Tuning a minibinder against a Bacteroidota oxidoreductase

The target is an NADPH-dependent oxidoreductase from Bacteroidota: MNLLELIKTRRTIRKFKQDPISNDILMDIIDCARLAPCASNKQPLEFIVITNKTLCENIFQNLRWAAYIHPNGTPNDDEKPVCYIAVIINKNRLTKWTGIDVGLAVENLILAAWAYNIGSCILGSVNKDKVKIILNIPDVYDLDTIIALGYPAQQSIAEDNDETVIYYLDENGNMHVPKRPLNKIIHFDGF

The starting binder has 86 residues: MSFEEAKRLFDEAARRHKSDEAAVDALEEAFREAGLDEDEAVIELIELLREAARKGEDLEEILRRMPDQFSDEPEKFASILERAVR

Backbone model:
Amino acid sequence: MNLLELIKTRRTIRKFKQDPISNDILMDIIDCARLAPCASNKQPLEFIVITNKTLCENIFQNLRWAAYIHPNGTPNDDEKPVCYIAVIINKNRLTKWTGIDVGLAVENLILAAWAYNIGSCILGSVNKDKVKIILNIPDVYDLDTIIALGYPAQQSIAEDNDETVIYYLDENGNMHVPKRPLNKIIHFDGF
Amino acid sequence: MSFEEAKRLFDEAARRHKSDEAAVDALEEAFREAGLDEDEAVIELIELLREAARKGEDLEEILRRMPDQFSDEPEKFASILERAVR
Repeated sequence: MNLLELIKTRRTIRKFKQDPISNDILMDIIDCARLAPCASNKQPLEFIVITNKTLCENIFQNLRWAAYIHPNGTPNDDEKPVCYIAVIINKNRLTKWTGIDVGLAVENLILAAWAYNIGSCILGSVNKDKVKIILNIPDVYDLDTIIALGYPAQQSIAEDNDETVIYYLDENGNMHVPKRPLNKIIHFDGF
Repeated sequence: MSFEEAKRLFDEAARRHKSDEAAVDALEEAFREAGLDEDEAVIELIELLREAARKGEDLEEILRRMPDQFSDEPEKFASILERAVR
């Protein structure tokens, strides 16, 4: 798979096979995240890799999953993530650009995972106070986001649709994600 | 908080605010005041409720999902619904 194909085929995955991810692969994925562009090279990000089953279950209990999905967006026991990565921010290295730094590092992370055929979901509904306690994260760090990882147990299809933002599962369990057509979002030499 | 309680409170908000759409607006504001306005599950639930309310559709199936979505903080969720009634 060439690089452009990799970038265009990566989709958010919320249902996972239960096969473990090797530590060598996880190290390589984090190495890709580490090398993302970073404002003034301040390097405020650190990563906690979670593969312990008890910790994964404790984290899972503090997440909210896709609310758009009828009847329930929460994965079943046999579809849960097998790994989480917590992105933490060292408050002594903050800049006004740290949010952008997170986005760039996490995109590298999930693309590198996809290069190993590993699906991912950036979790936007996390009880951060409880997860910080579960992971013993010191107060000098903020918990920014949690990334769920696993080999995919679902397919997801991006399709042109400018009429809704609501993604859905079809009757076969395939995810359909509306994306604005390219010609609606590109402007040449001006608006 | 049970589905039946959540539905009762939402229906009371709809009566107080004169429409399902206005009740959704009040609920969104209550989530914002609780610091959950950027939580993705909240954003998605509010979008579903708003779309259904605008179409005049029954909101029951969406409301049924909410207690499970907030099972990690059920007392906070109950407080948010009560505030939306006001």

The site is mostly loops: the target's Arg64 to His70, Gly124 to Asn127, and Thr164 to Tyr167. The binder meets them with helices 3 and 4 and the neighbouring loops. Every structure and outcome here is a model's prediction, and none comes from an experiment. Swaps are always in the binder, and each step is compared with the current lead, initially the starting design.

1. Glu40 to Lys and Glu47 to Asp in helix 3, with Asp72 to Gln in a loop, greatly reduce predicted binding. The model cannot place this variant reliably. In the lead, Glu40 hydrogen-bonds to the target's Gly124, Glu47 rests on its Tyr68, Val165 and Ile166, and Asp72 pairs with its Arg64. Lost charge or lost reach could be responsible.

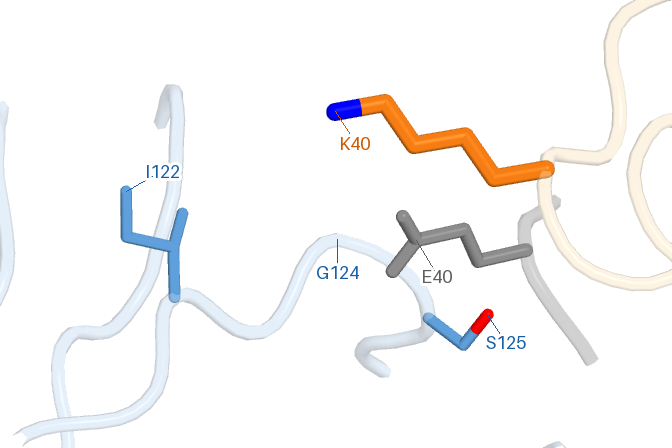
Glu40 to Lys near the target's Gly124 and Ser125, with the old side chain gray, the new one orange and target residues blue. The close-ups each come from a single predicted structure, whose polar contacts are dashed; only those that persist from model to model count as bonds in the text.

2. With Glu40 to Asp and, in helix 4, Phe70 to Trp, predicted binding is essentially unchanged. The shorter acid keeps the bonds to the target's Gly124 but loses a backbone bond to its Ser125. Tryptophan lies against the target's Arg64 as phenylalanine did. The starting design stays in front.

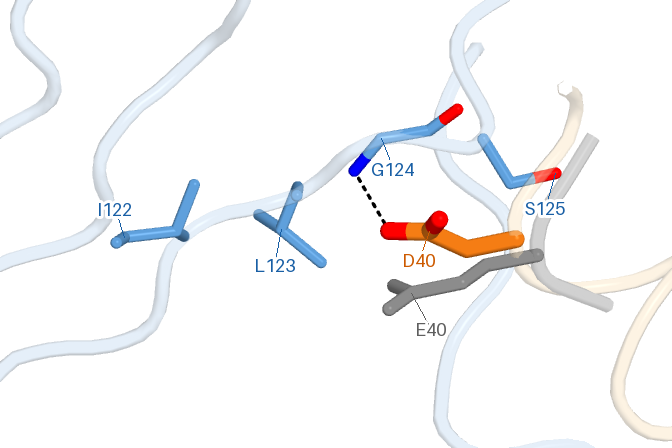
Glu40 to Asp beside the target's Gly124 and Ser125.

3. Glu51 to Asp in helix 3 and Glu73 to Lys in a loop make binding less likely, by the model. No dependable pose emerges. Glu51 only grazed the target, whereas Glu73 formed a salt bridge with the target's Arg64, so putting like charges together is the likelier problem.

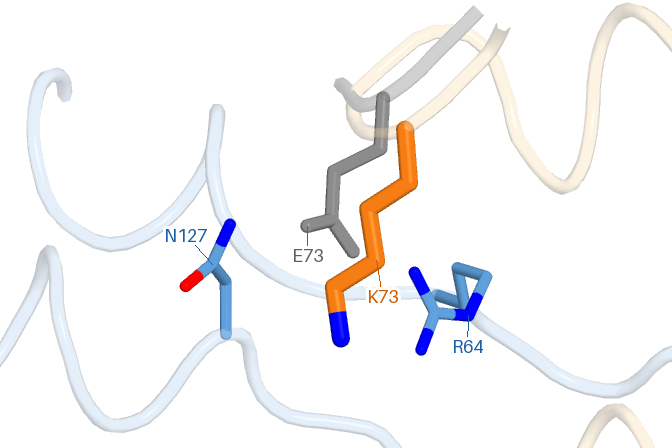
Glu73 to Lys near the target's Arg64 and Asn127.

4. Leu48 to Ile in helix 3, Glu61 to Asn in helix 4 and Glu73 to Lys together reduce predicted binding. The pose is again uncertain. The repeated charge reversal may be enough, so we learn little about whether isoleucine can fill leucine's place against the target's Tyr68 and Ile166.

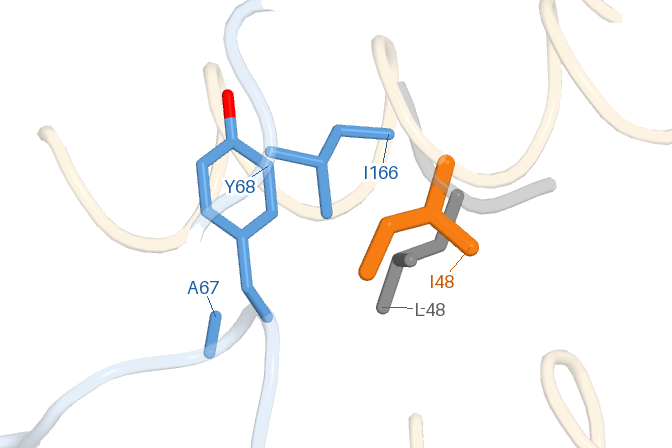
Leu48 to Ile beside the target's Tyr68 and Ile166.

5. Glu40 to Leu, Glu44 to Arg and Glu51 to Arg, all in helix 3, cut predicted binding sharply. There is no trustworthy complex to inspect. Glu44 had hydrogen-bonded to the target's Tyr167 and the backbone of its Ala67 and Tyr68. Arginine, a donor, probably cannot replace an acceptor there.

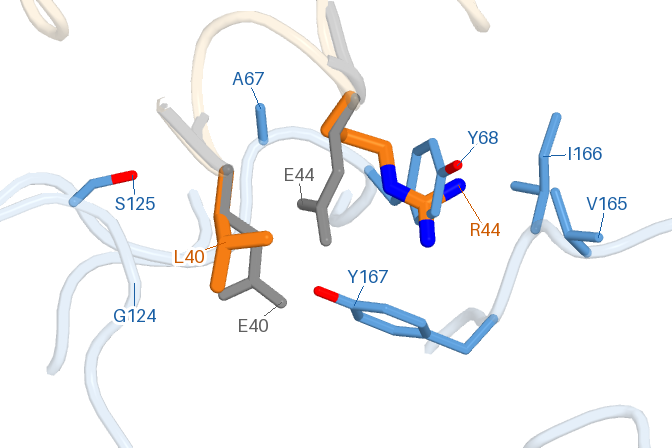
Glu44 to Arg and Glu40 to Leu, overlaid on the lead's pose, near the target's Tyr68, Gly124 and Tyr167.

6. Leu45 to Trp in helix 3, Phe70 to Trp and Leu81 to Phe in helix 5 greatly improve predicted binding. Leucine reached only the target's Ala67, while the broad indole also covers its His70. The binder's Arg65 trades a bond to the Ala67 backbone for one to the His70 backbone. Trp70 still lies on the target's Arg64, and Phe81 makes no lasting contact. Trp45 is a plausible contributor, though it is not tested alone. All three swaps enter the current lead.

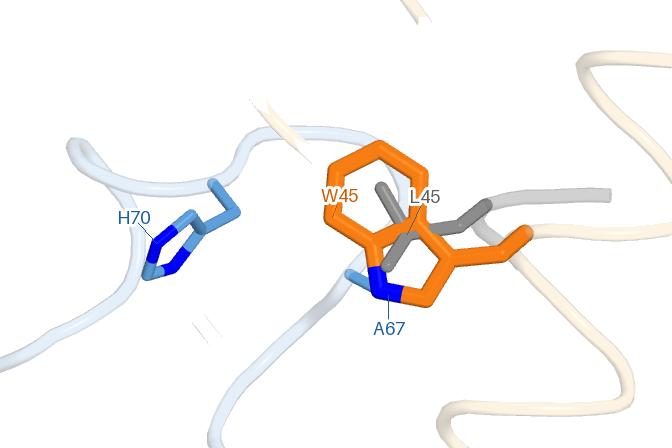
Leu45 to Trp beside the target's Ala67 and His70.

7. Glu40 to Asp with Phe77 to Leu, in helix 5, leaves the design less likely to bind, by the model. Position 40 keeps its hold on the target's Gly124, and position 77 has no stable target contact either way. The contacts do not explain the drop.

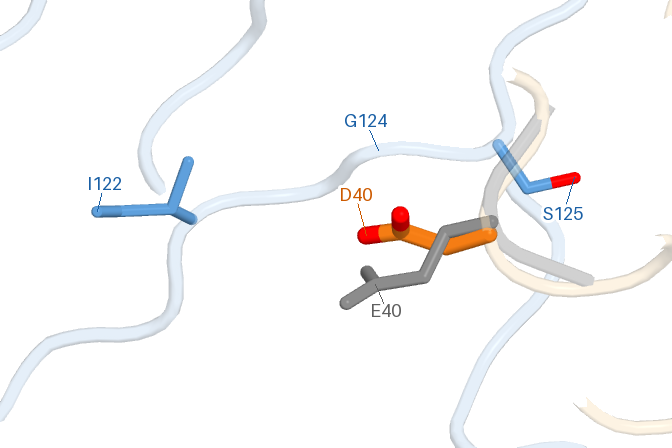
Glu40 to Asp near the target's Ile122, Gly124 and Ser125.

8. After Leu48 to Asn and, in helix 4, Arg65 to Glu, predicted binding falls steeply. The model finds no convincing placement. Asparagine brings a polar group to the target's greasy Tyr68 and Ile166 patch, and glutamate cannot donate arginine's hydrogen bond to the target's His70 backbone. Either could be costly.

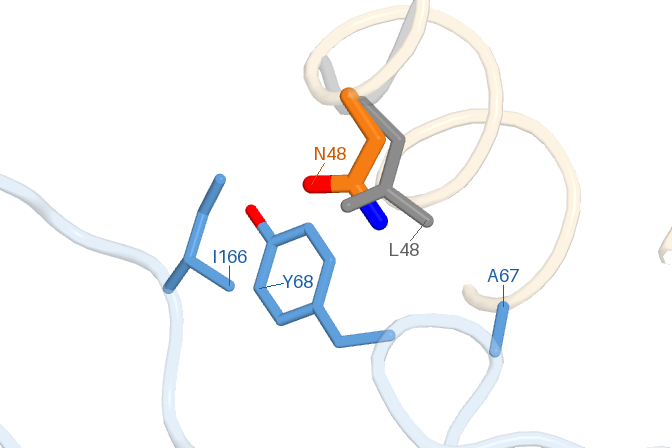
Leu48 to Asn, overlaid on the lead's pose, near the target's Tyr68 and Ile166.

9. Ala41 to Leu in helix 3, Trp70 to Tyr and Glu73 to Leu reduce predicted binding. Leu41 extends beyond the target's Arg64 to its Trp65, Ala67 and Ser125, and Tyr70 stays against Arg64. Leu73, however, gives up the salt bridge, a loss that may outweigh the added packing.

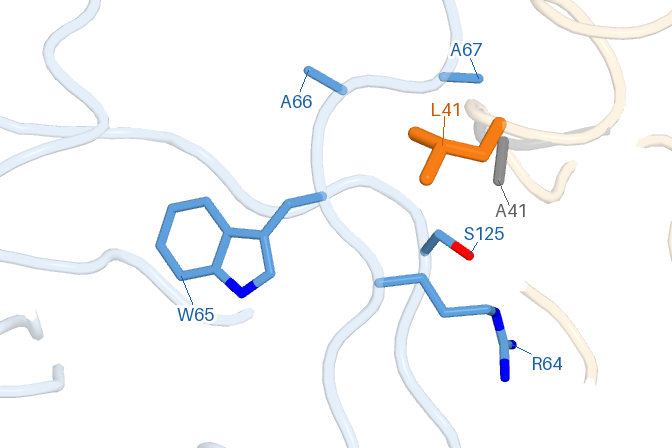
Ala41 to Leu among the target's Arg64, Trp65, Ala67 and Ser125.

10. Asp39 to Thr in a loop, Arg65 to Trp and Glu73 to Thr make the design far less likely to bind, by the model. Its position on the target is unresolved. The replaced residues made polar links to the target's Ser125, His70 and Arg64 respectively, and their separate costs cannot be told apart.

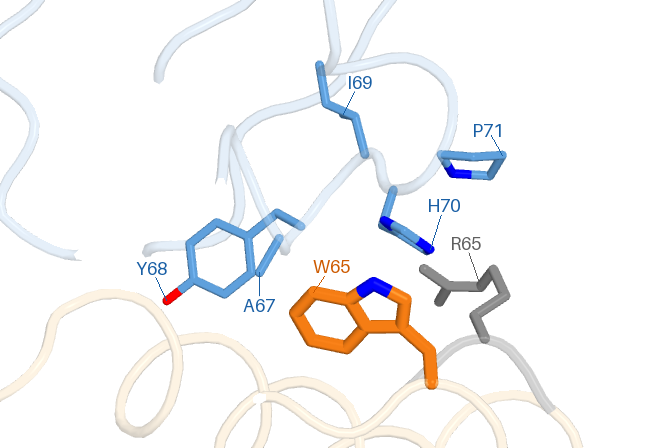
Arg65 to Trp beside the target's loop from Ala67 to Pro71.

11. Trp45 to Phe, with Glu60 to Arg in helix 4, lowers predicted binding. The smaller ring loses the target's His70 and only brushes its Ala67, while position 60 has no persistent target contact. This supports the inference that tryptophan's reach matters.

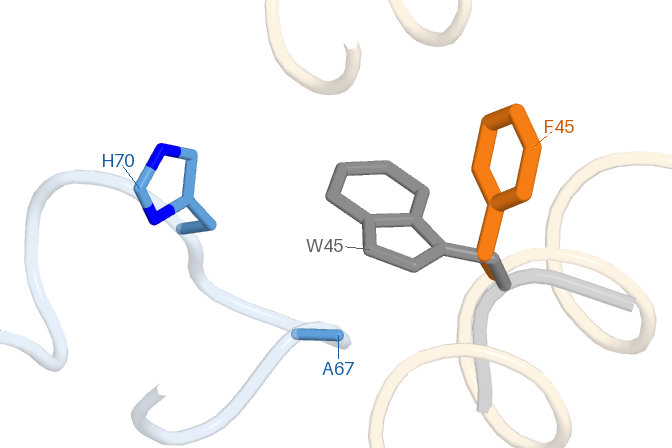
Trp45 to Phe near the target's Ala67 and His70.

12. For Asp39 to Glu, Leu48 to Phe and, in helix 4, Gln69 to Arg, predicted binding is heavily reduced. No reliable pose remains. Gln69 had bonded to the target's Trp65 backbone and nestled against its Arg64 and His70. Arginine might be repelled there, and the other two larger side chains may not fit.

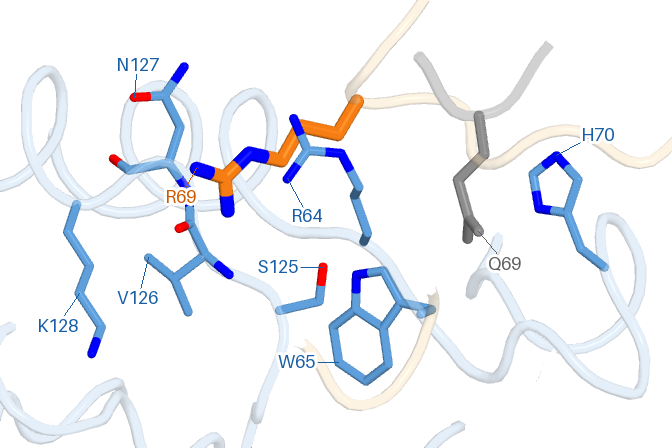
Gln69 to Arg, overlaid on the lead's pose, near the target's Arg64, Trp65 and His70.

13. Glu38 to Leu in a loop and Glu47 to Val bring a large drop in predicted binding. Position 38 just skims the target's Gly124 before and after. Val47 keeps the target's Tyr68 and Ile166 but no longer reaches its Val165. Shorter reach, poorer helix propensity and the loss of two acids may all contribute.

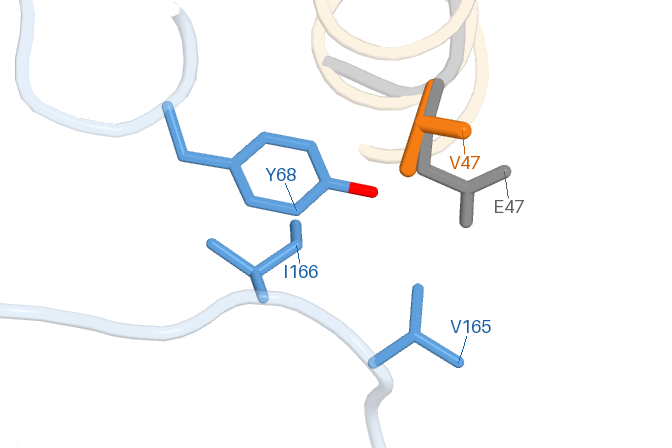
Glu47 to Val beside the target's Tyr68, Val165 and Ile166.

14. Glu40 to Asp, Ala41 to Glu and Asp72 to Glu greatly reduce predicted binding. Glu41 gains hydrogen bonds to the target's Ala66 and Ala67 backbone. Yet Asp40 loses the backbone-to-backbone bond with its Gly124, and Glu72, though still acidic, loses the bridge to its Arg64. The new contacts may come at the expense of the existing fit.

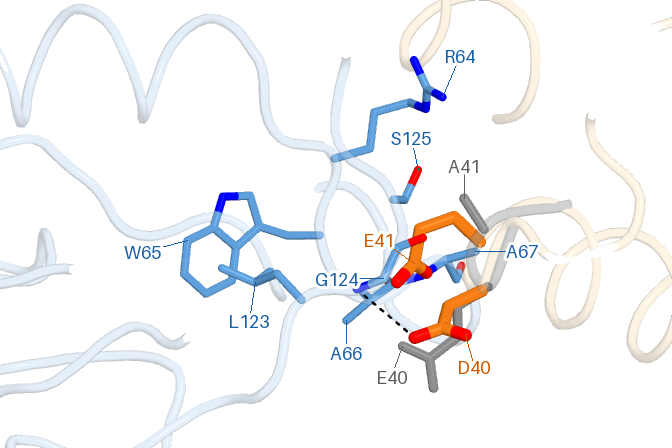
Ala41 to Glu and Glu40 to Asp near the target's Arg64, Ala66, Ala67 and Gly124.

15. With Glu40 to Met, Glu44 to Leu and Glu73 to Ser, binding is much less likely, by the model. The variant cannot be placed with confidence. Leucine's side chain cannot make Glu44's hydrogen bonds, and serine cannot form a salt bridge with the target's Arg64. Both are plausible causes.

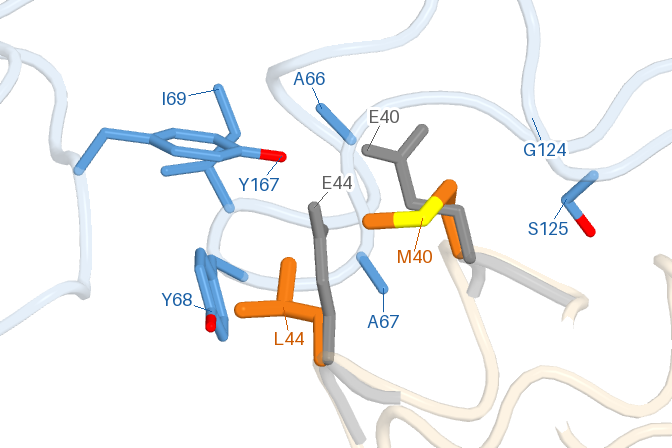
Glu44 to Leu and Glu40 to Met, overlaid on the lead's pose, near the target's Tyr68, Gly124 and Tyr167.

16. Asp39 to Gln, Glu44 to Ser and Gln69 to Met strongly reduce predicted binding. The model settles on no clear arrangement. Serine is probably too short to link the target's Tyr68 backbone with its Tyr167, and methionine lacks glutamine's hydrogen-bonding amide.

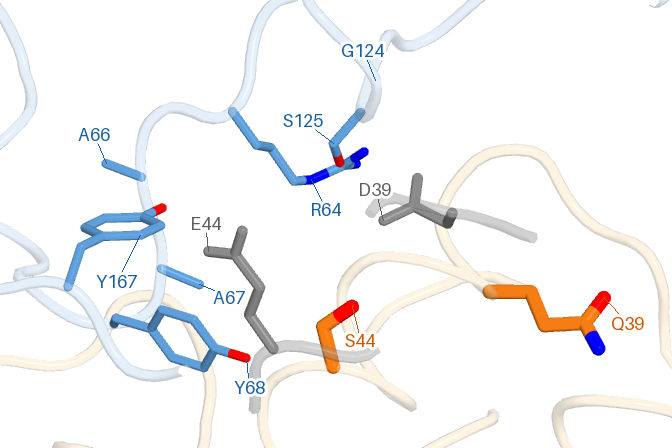
Glu44 to Ser and Asp39 to Gln, overlaid on the lead's pose, near the target's Tyr68, Ser125 and Tyr167.

17. Glu40 to Asp with Pro67 to Val, in helix 4, improves predicted binding. Asp40 preserves the contacts with the target's Gly124. Val67 makes no lasting target contact, but the binder's nearby Arg65 gains bonds to the target's Ala67 and Tyr68 backbone. Removing proline may let the helix settle better, though this swap is not isolated. Both swaps are kept.

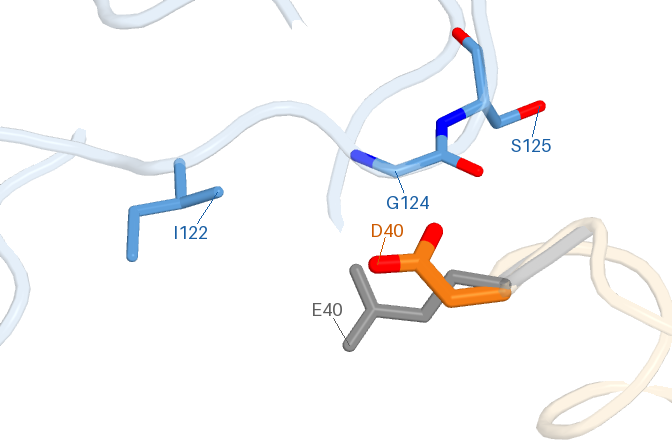
Glu40 to Asp beside the target's Ile122, Gly124 and Ser125.

The best design is therefore that of step 17, carrying Asp40, Trp45, Val67, Trp70 and Phe81. Its interface is confidently modelled, and its predicted binding is greatly improved over the start.

Its sequence is: MSFEEAKRLFDEAARRHKSDEAAVDALEEAFREAGLDEDDAVIEWIELLREAARKGEDLEEILRRMVDQWSDEPEKFASIFERAVR

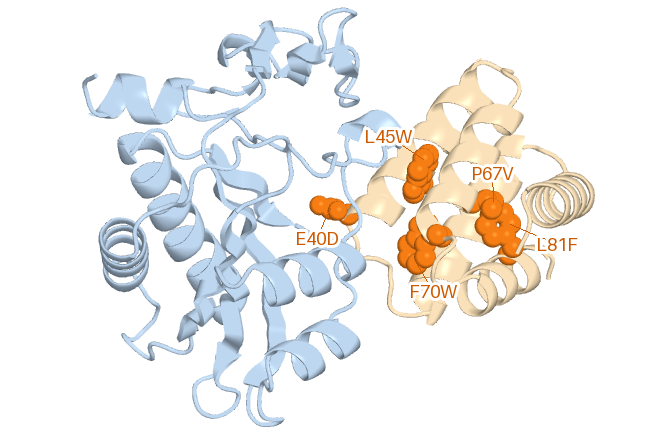
The whole final complex, with the target pale blue, the binder pale orange and side chains that differ from the start as orange spheres.

What does this target want? Since swaps always come in groups, each preference is an inference. The predictions favor acids at binder positions 72 and 73, facing the target's Arg64, with aspartate at 72 and an aromatic ring at 70. They favor Asp39 at the target's Ser125, either acid at 40 against its Gly124, and Glu44 linking its Ala67 and Tyr68 backbone to Tyr167.

For packing, they favor a broad Trp45 over the target's Ala67 and His70, with a long Glu47 and a hydrophobic Leu48 on its Tyr68 and Ile166. In helix 4, they favor Arg65 and Gln69 bonding to the target's loop backbone, and possibly no proline at 67. The final model also has the binder's Asp68 bonding to the target's His70.

The predictions argue against neutralizing or reversing the interface acids, shrinking positions 45 or 47, and enlarging Ala41. Extra contacts do not appear to make up for a lost salt bridge to the target's Arg64.